Target, a putative lipoprotein from Geobacteraceae (possibly a single domain): MKKSALLMMLFLALATACSSGEDKSKELFQTAQLEENQNNIEHAKQLYKEIVTKYPKSKLAKQAQERLDSL

Starting binder, a 119-residue nanobody: QVQLVESGGGLVQAGGSLRLSCAASGITSSINRMGWYRQAPGKERELVAGINVRDGSTYYADSVKGRFTISRDNAKNTVYLQMNSLKPEDTAVYYCAALILGDEPKTYWGQGTQVTVSS

Backbone model:
Amino acid sequence: MKKSALLMMLFLALATACSSGEDKSKELFQTAQLEENQNNIEHAKQLYKEIVTKYPKSKLAKQAQERLDSL
Amino acid sequence: QVQLVESGGGLVQAGGSLRLSCAASGITSSINRMGWYRQAPGKERELVAGINVRDGSTYYADSVKGRFTISRDNAKNTVYLQMNSLKPEDTAVYYCAALILGDEPKTYWGQGTQVTVSS
């Protein structure tokens, strides 16, 4: 019981910590893609730049930079 | 599904003010952002203002900064656009939009409300 509860709490804490930066960068990236598809390029650029500057270690940071360079 | 109902449009003299409202209903728990877009005759639809419903951060097109204010009701899922110092070039159909993120990202649109600014 206690070991299982401790493991579940540790697993939950790890999942939360790992997901906060990646979740935020994913939300920004998806928003930027929707804006880009709707031809709102200046807002899309701002969102991609936010990923690169605030979440540079995110899996999406390189992709965000590539979109930013092509716009 | 999400349904969006706009209200508050109309005819106003240049320099005047209008307040647009947009209420979202349906399956609204996945809404990440809400915003206002506008489309003038012969032009593309453009983003005017947006708000992140989770943290309250806002965006404004340069053409409306300092004149328009987007805000959100405490009850949530309702956003407003306060439009001050209106100009004839603000004449357009104004659309509310809700951006849903997650596994199937998409944008939901209202039917639009006409804003006409006479000189």

The site was largely helical, with target L34 set among polar side chains. Binder CDR3 lay against target E27, Q30, L34 and Q38, CDR1 met target T31, and CDR2 met target H43 and Q46. The framework reached target E35, Q38, N39, N40 and H43.

Residues belong to the binder unless assigned to the target, and numbering is sequential along each chain, not an antibody scheme. All structures and outcomes here were predicted, and none was measured.

## Mutant 1

With L99Y, G102F and P105W installed in CDR3, the binder was predicted to be inferior to the start. L99 and P105 had rested on target L34, and P105 and the G102 backbone had engaged target Q30. Three bulky rings may have crowded the loop, but no reliable pose emerged to show it.

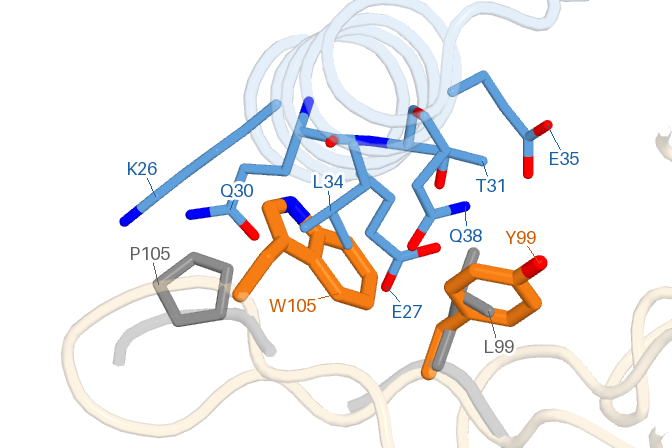
P105W and L99Y overlaid on the earlier pose near target Q30 and L34, with old side chains gray, new ones orange and target residues blue. In every panel, a dashed line is a polar contact in that particular model; some don't hold up in repeat predictions, and the text doesn't count them.

## Mutant 2

The N32R, P105W and T107L variant was expected to bind worse than the start. N32 in CDR1 had only grazed target E27, P105 had touched target Q30 and L34, and T107 had hydrogen-bonded to target Q38. Leucine lacks threonine's hydroxyl, but with the pose uncertain, no single edit could be blamed.

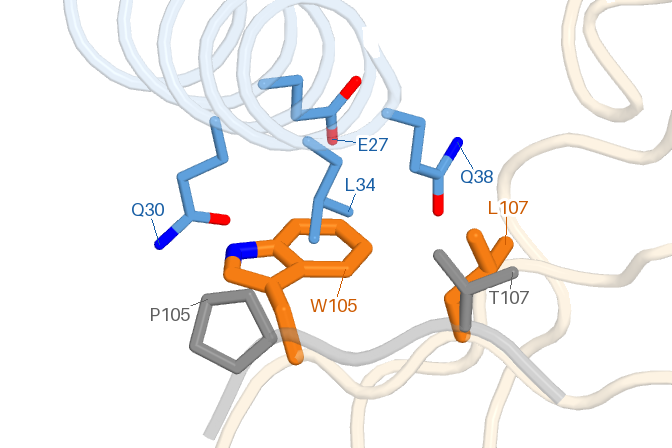
P105W and T107L overlaid on the earlier pose near target Q30, L34 and Q38.

## Mutant 3

Y59T, L101N and G102V yielded a far looser predicted binder than the start. Y59 in CDR2 had lain against target H43 and Q46, and L101 in CDR3 against target E27 and Q30. Smaller polar replacements may have sacrificed this packing, and valine may have strained the backbone bond to target Q30, though the new contacts were unresolved.

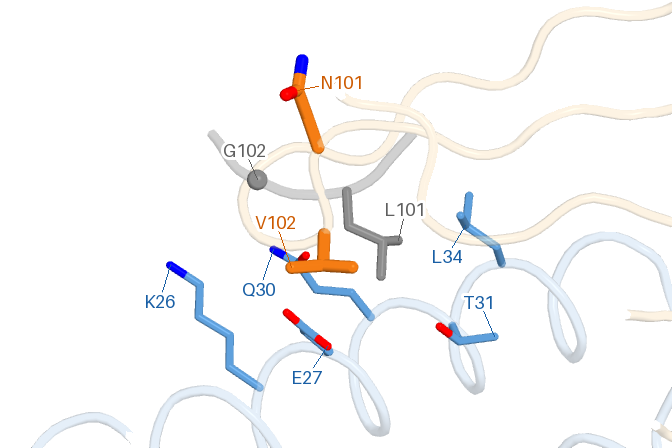
L101N and G102V overlaid on the earlier pose near target E27 and Q30.

## Mutant 4

For L101Y alone, predicted binding deteriorated sharply from the start. The mutant could not be placed reliably. A long, hydroxyl-tipped ring perhaps fitted poorly where leucine had met target E27 and Q30.

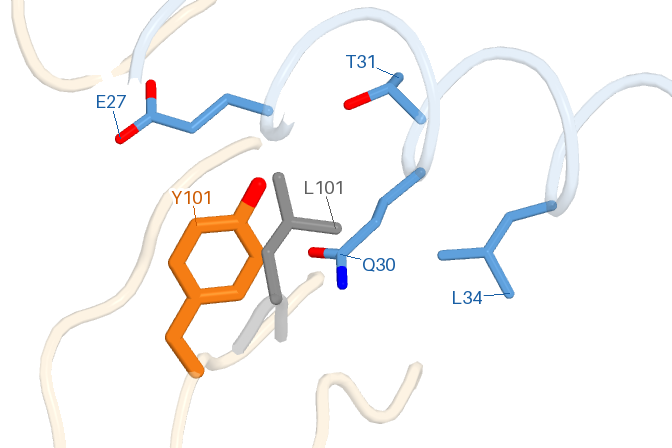
L101Y overlaid on the earlier pose near target E27 and Q30.

## Mutant 5

According to the prediction, the Y59F, L101E and G102A variant bound worse than the start, which remained the best design so far. The edits removed a hydroxyl near target H43 and Q46, put an acid near target E27 and restricted the backbone by target Q30. Charge repulsion was plausible, but no dependable pose supported it.

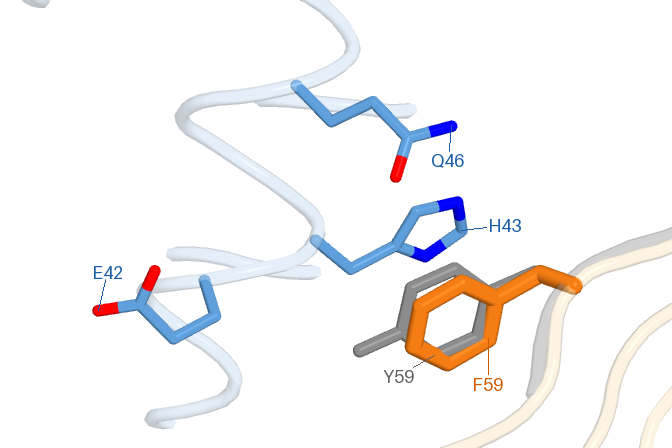
Y59F overlaid on the earlier pose near target E42, H43 and Q46.

## Mutant 6

With R33Y, N52R and T107S installed, the binder was predicted to be superior and became the best design so far. Y33 in CDR1 kept arginine's contact with target T31 and added target H43. In CDR2, where N52 had lacked a steady partner, R52 lay against target E27 and formed a salt bridge with target E50. Nearby R54 met target K24 despite their like charges. These gains apparently outweighed the loss of the T107 hydrogen bond to target Q38.

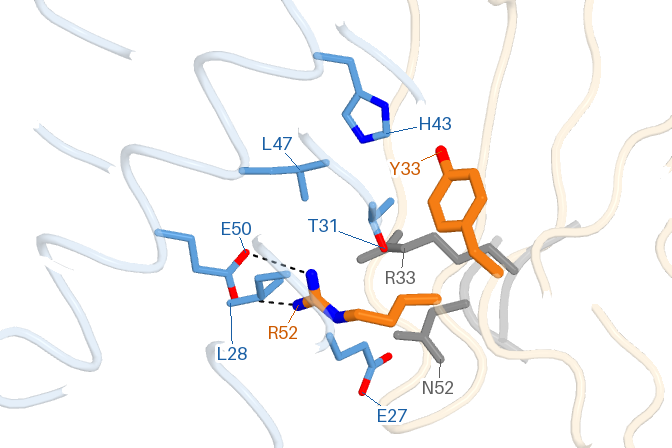
R33Y and N52R near target E27, T31, H43 and E50.

## Mutant 7

The L101F variant was expected to bind better than mutant 6 and was carried forward. Phenylalanine retained leucine's contacts with target E27 and Q30 and extended to target K26, probably covering the nonpolar stems of these side chains. D103 gained a salt bridge with target K26, while Y33 reached target L34 and L99 reached target Q30.

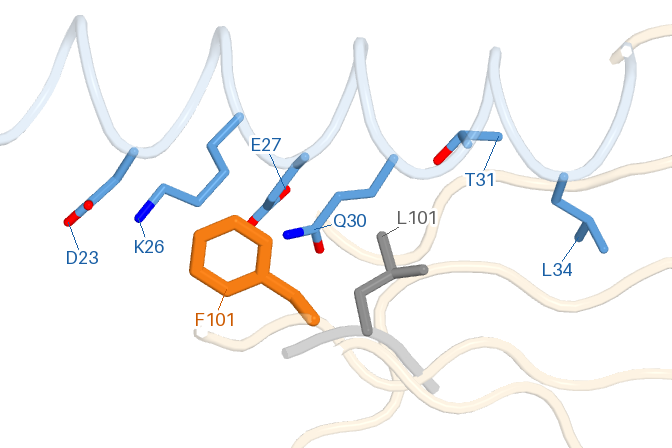
L101F near target K26, E27 and Q30.

## Mutant 8

R52L, R54S and L99Y yielded a far looser predicted binder than mutant 7. There, R52 and R54 had formed salt bridges with target E50 and E27, respectively. Both vanished and the pose shifted. S54 hydrogen-bonded to target K24 and E27, and position 99 traded target Q30 and T31 for L34 and Q38, but the new contacts apparently did not compensate.

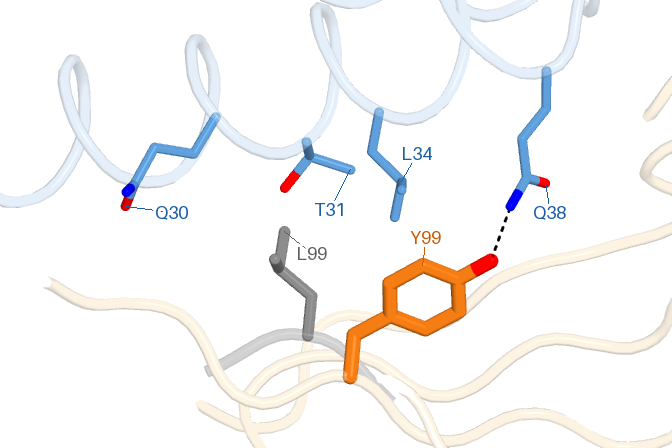
L99Y near target L34 and Q38.

## Mutant 9

For R54T, Y59M and F101Y, predicted binding deteriorated greatly relative to mutant 7. T54 replaced the salt bridge to target E27 with a hydrogen bond, and M59 left target H43 and Q46 for target E35 and L47. Y101 bonded to target T31 but lost target K26. Charge pairing and the earlier ring packing may have been worth more than their replacements.

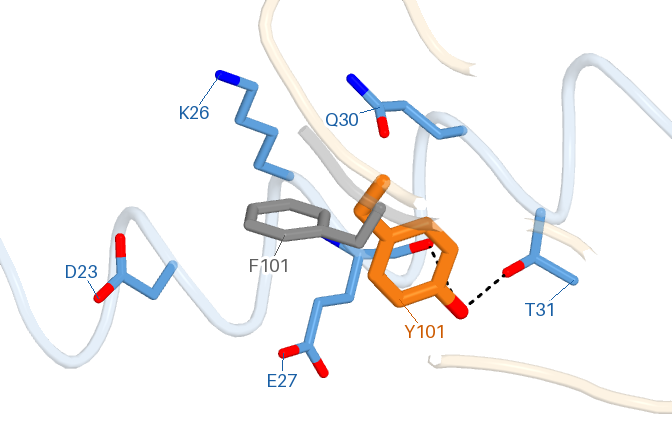
F101Y near target E27, Q30 and T31.

## Mutant 10

According to the prediction, the L99Y variant bound far worse than mutant 7. Leucine had sat against target Q30 and T31, whereas tyrosine gave no trustworthy pose. The larger residue seemed poorly accommodated in this version of CDR3, which carried F101.

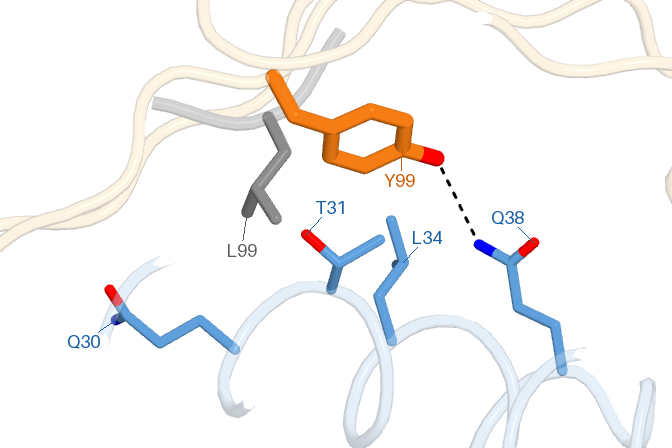
L99Y near target Q30, T31 and L34.

## Mutant 11

With L99K installed, the binder was predicted to be far inferior to mutant 7. Its placement was uncertain, but burying a charge where leucine had touched target Q30 and T31 was a plausible cost.

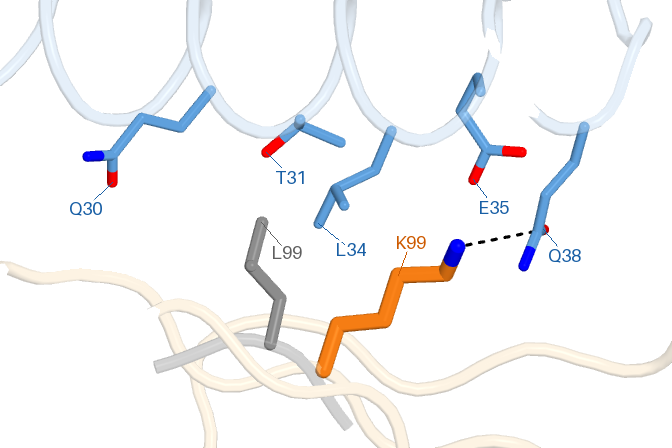
L99K near target Q30, T31 and E35.

## Mutant 12

The R54V, Y59I and P105Q variant was expected to bind much worse than mutant 7. It gave up the charge paired with target E27, the ring against target H43 and Q46, and the rigid proline beside target Q30. Any of these could have mattered, and the new contacts were undetermined.

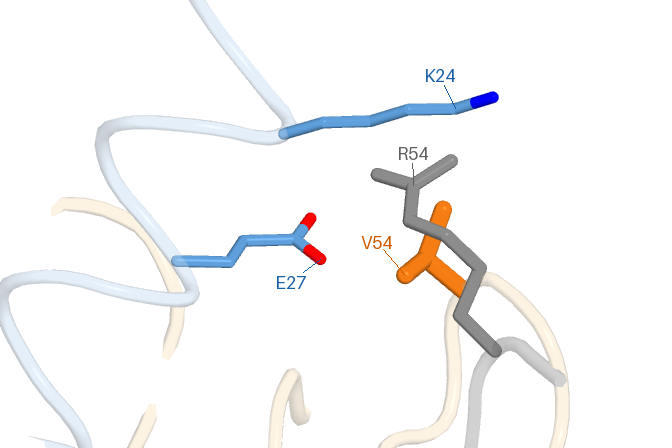
R54V near target K24 and E27.

## Mutant 13

Y59P, F101N and P105A yielded a looser predicted binder than mutant 7. P59 let go of target H43 and Q46, A105 let go of target Q30, and N101 merely brushed target E27. The G102 bond to target Q30 and the D103 bridge to target K26 also disappeared, suggesting that side-chain packing had helped position the loop.

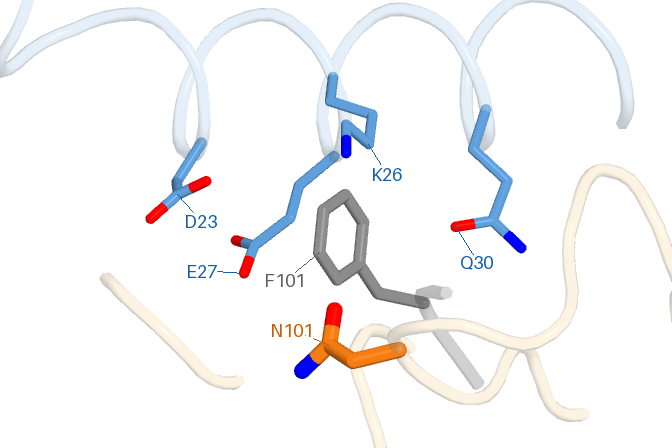
F101N near target K26, E27 and Q30.

## Mutant 14

For R54G, L99Y and G102T, predicted binding deteriorated relative to mutant 7. Y99 spread over target T31, L34 and E35 and hydrogen-bonded to target E35 and Q38, while T102 preserved the backbone bond to target Q30. However, G54 lost target K24 and E27, and D103 lost its bridge to target K26, which may have outweighed the gains.

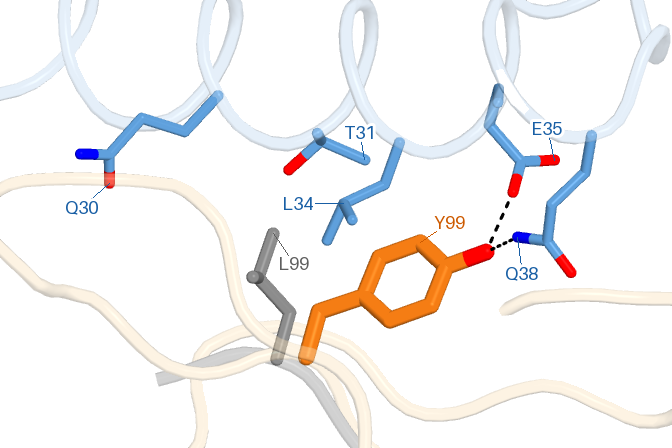
L99Y near target T31, L34, E35 and Q38.

## Mutant 15

According to the prediction, the R52K, P105N and S107L variant bound far worse than mutant 7. R52 had engaged target L28 and E50, P105 had met target Q30, and S107 had skimmed target L34. Keeping a positive charge at 52 was insufficient in this combination, and without a reliable pose the cause remained open.

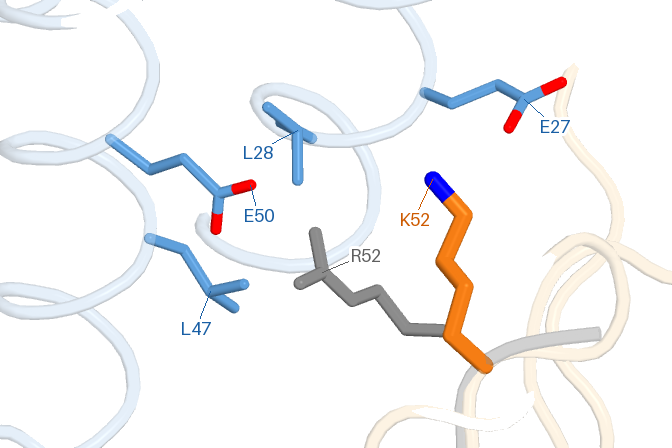
R52K overlaid on the earlier pose near target L28 and E50.

## Mutant 16

With R52N, F101Y and G102D installed, the binder was predicted to be far inferior to mutant 7. The edits removed the charge paired with target E50 and brought a hydroxyl and an acid into the loop facing target E27 and Q30. A poorer charge match was likely, although the pose was unresolved.

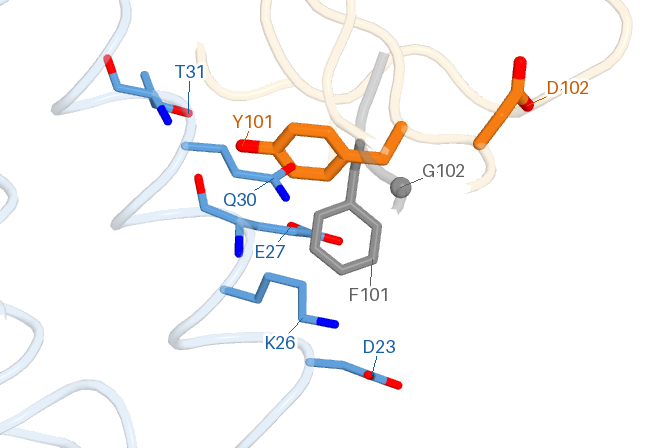
F101Y and G102D overlaid on the earlier pose near target K26, E27 and Q30.

## Mutant 17

The L99Y, F101L and S107N variant was expected to bind far better than mutant 7 and became the best design so far. Where leucine had touched target Q30 and T31, Y99 laid its ring across target T31, L34 and E35 and hydrogen-bonded to target E35 and Q38. L101 kept target E27 and Q30 but released target K26, and N107 only grazed target Q38.

Y99 had made the same contacts in mutant 14, so they alone did not explain the gain. Tyrosine may have needed compact neighbours, since every earlier Y99 mutant carried either F101 or both F102 and W105. A contribution from N107 could not be excluded.

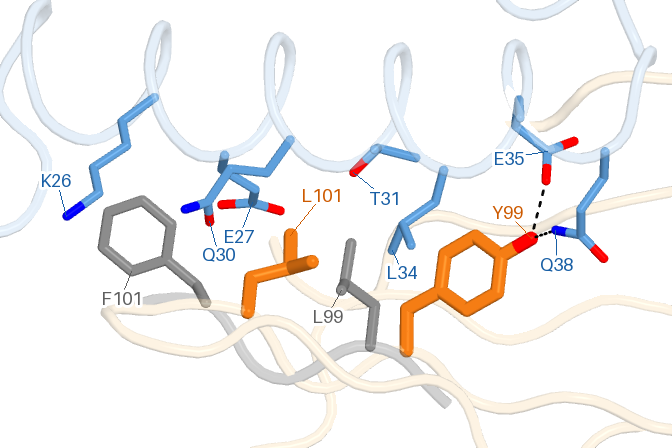
L99Y and F101L near target E27, Q30, L34, E35 and Q38.

## Mutant 18

N32V, Y99L and L101F yielded a far looser predicted binder than mutant 17. V32 settled against target E27, F101 regained target K26 and N107 bonded to target Q38. L99 still touched target T31 and L34 but lacked tyrosine's hydrogen bonds to target E35 and Q38, a plausible source of the decline.

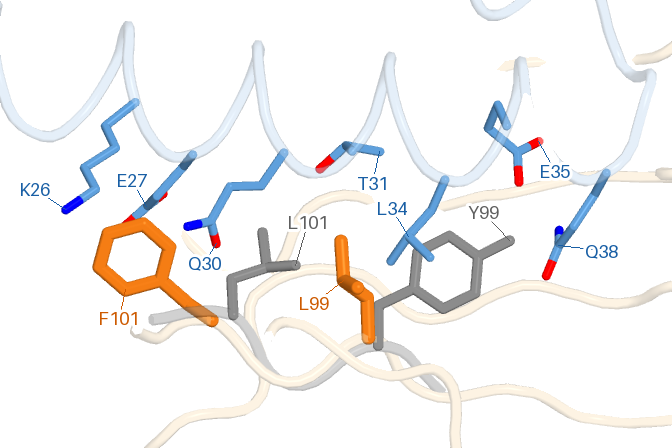
Y99L and L101F near target K26, L34, E35 and Q38.

## The resulting design

Mutant 17 was the best overall. It differed from the start by R33Y, N52R, L99Y and T107N, had a confidently modelled interface and was predicted to bind far better.

Final sequence: QVQLVESGGGLVQAGGSLRLSCAASGITSSINYMGWYRQAPGKERELVAGIRVRDGSTYYADSVKGRFTISRDNAKNTVYLQMNSLKPEDTAVYYCAAYILGDEPKNYWGQGTQVTVSS

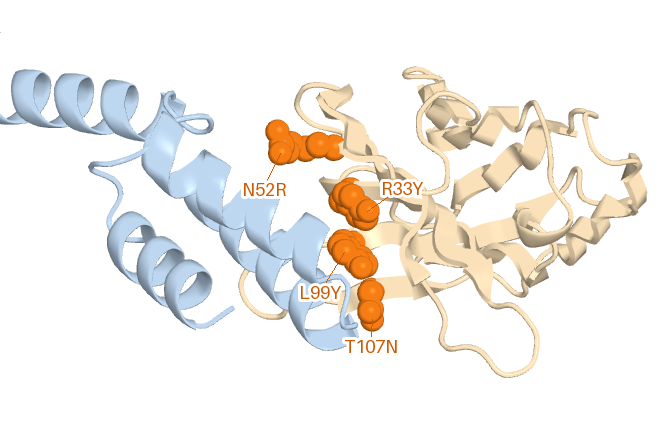
The whole final complex, with the target pale blue, the binder pale orange and side chains that differ from the start as orange spheres.

The predictions favored aromatic packing along the target's helices, with positive charge facing target E27 and E50. In CDR1 and CDR2, this meant Y33 on target T31 and H43, Y59 on target E42, H43 and Q46, R52 paired with target E50, and R54 with target E27. These positions were only ever edited in groups, so their individual worth was uncertain. Framework Y37, L47 and W109, never edited, covered target E35, Q38, N40 and H43.

In CDR3, the predictions favored one ring and one leucine across positions 99 and 101, preferably Y99 bonded to target E35 and Q38 with L101 against target E27 and Q30. G102 and P105 supplied a backbone bond and compact packing at target Q30. The predictions disfavored rings at both 99 and 101, lysine at 99 and tyrosine at 101, as well as combinations that put a small polar or acidic residue at 101 or replaced R52, R54, Y59, G102 or P105.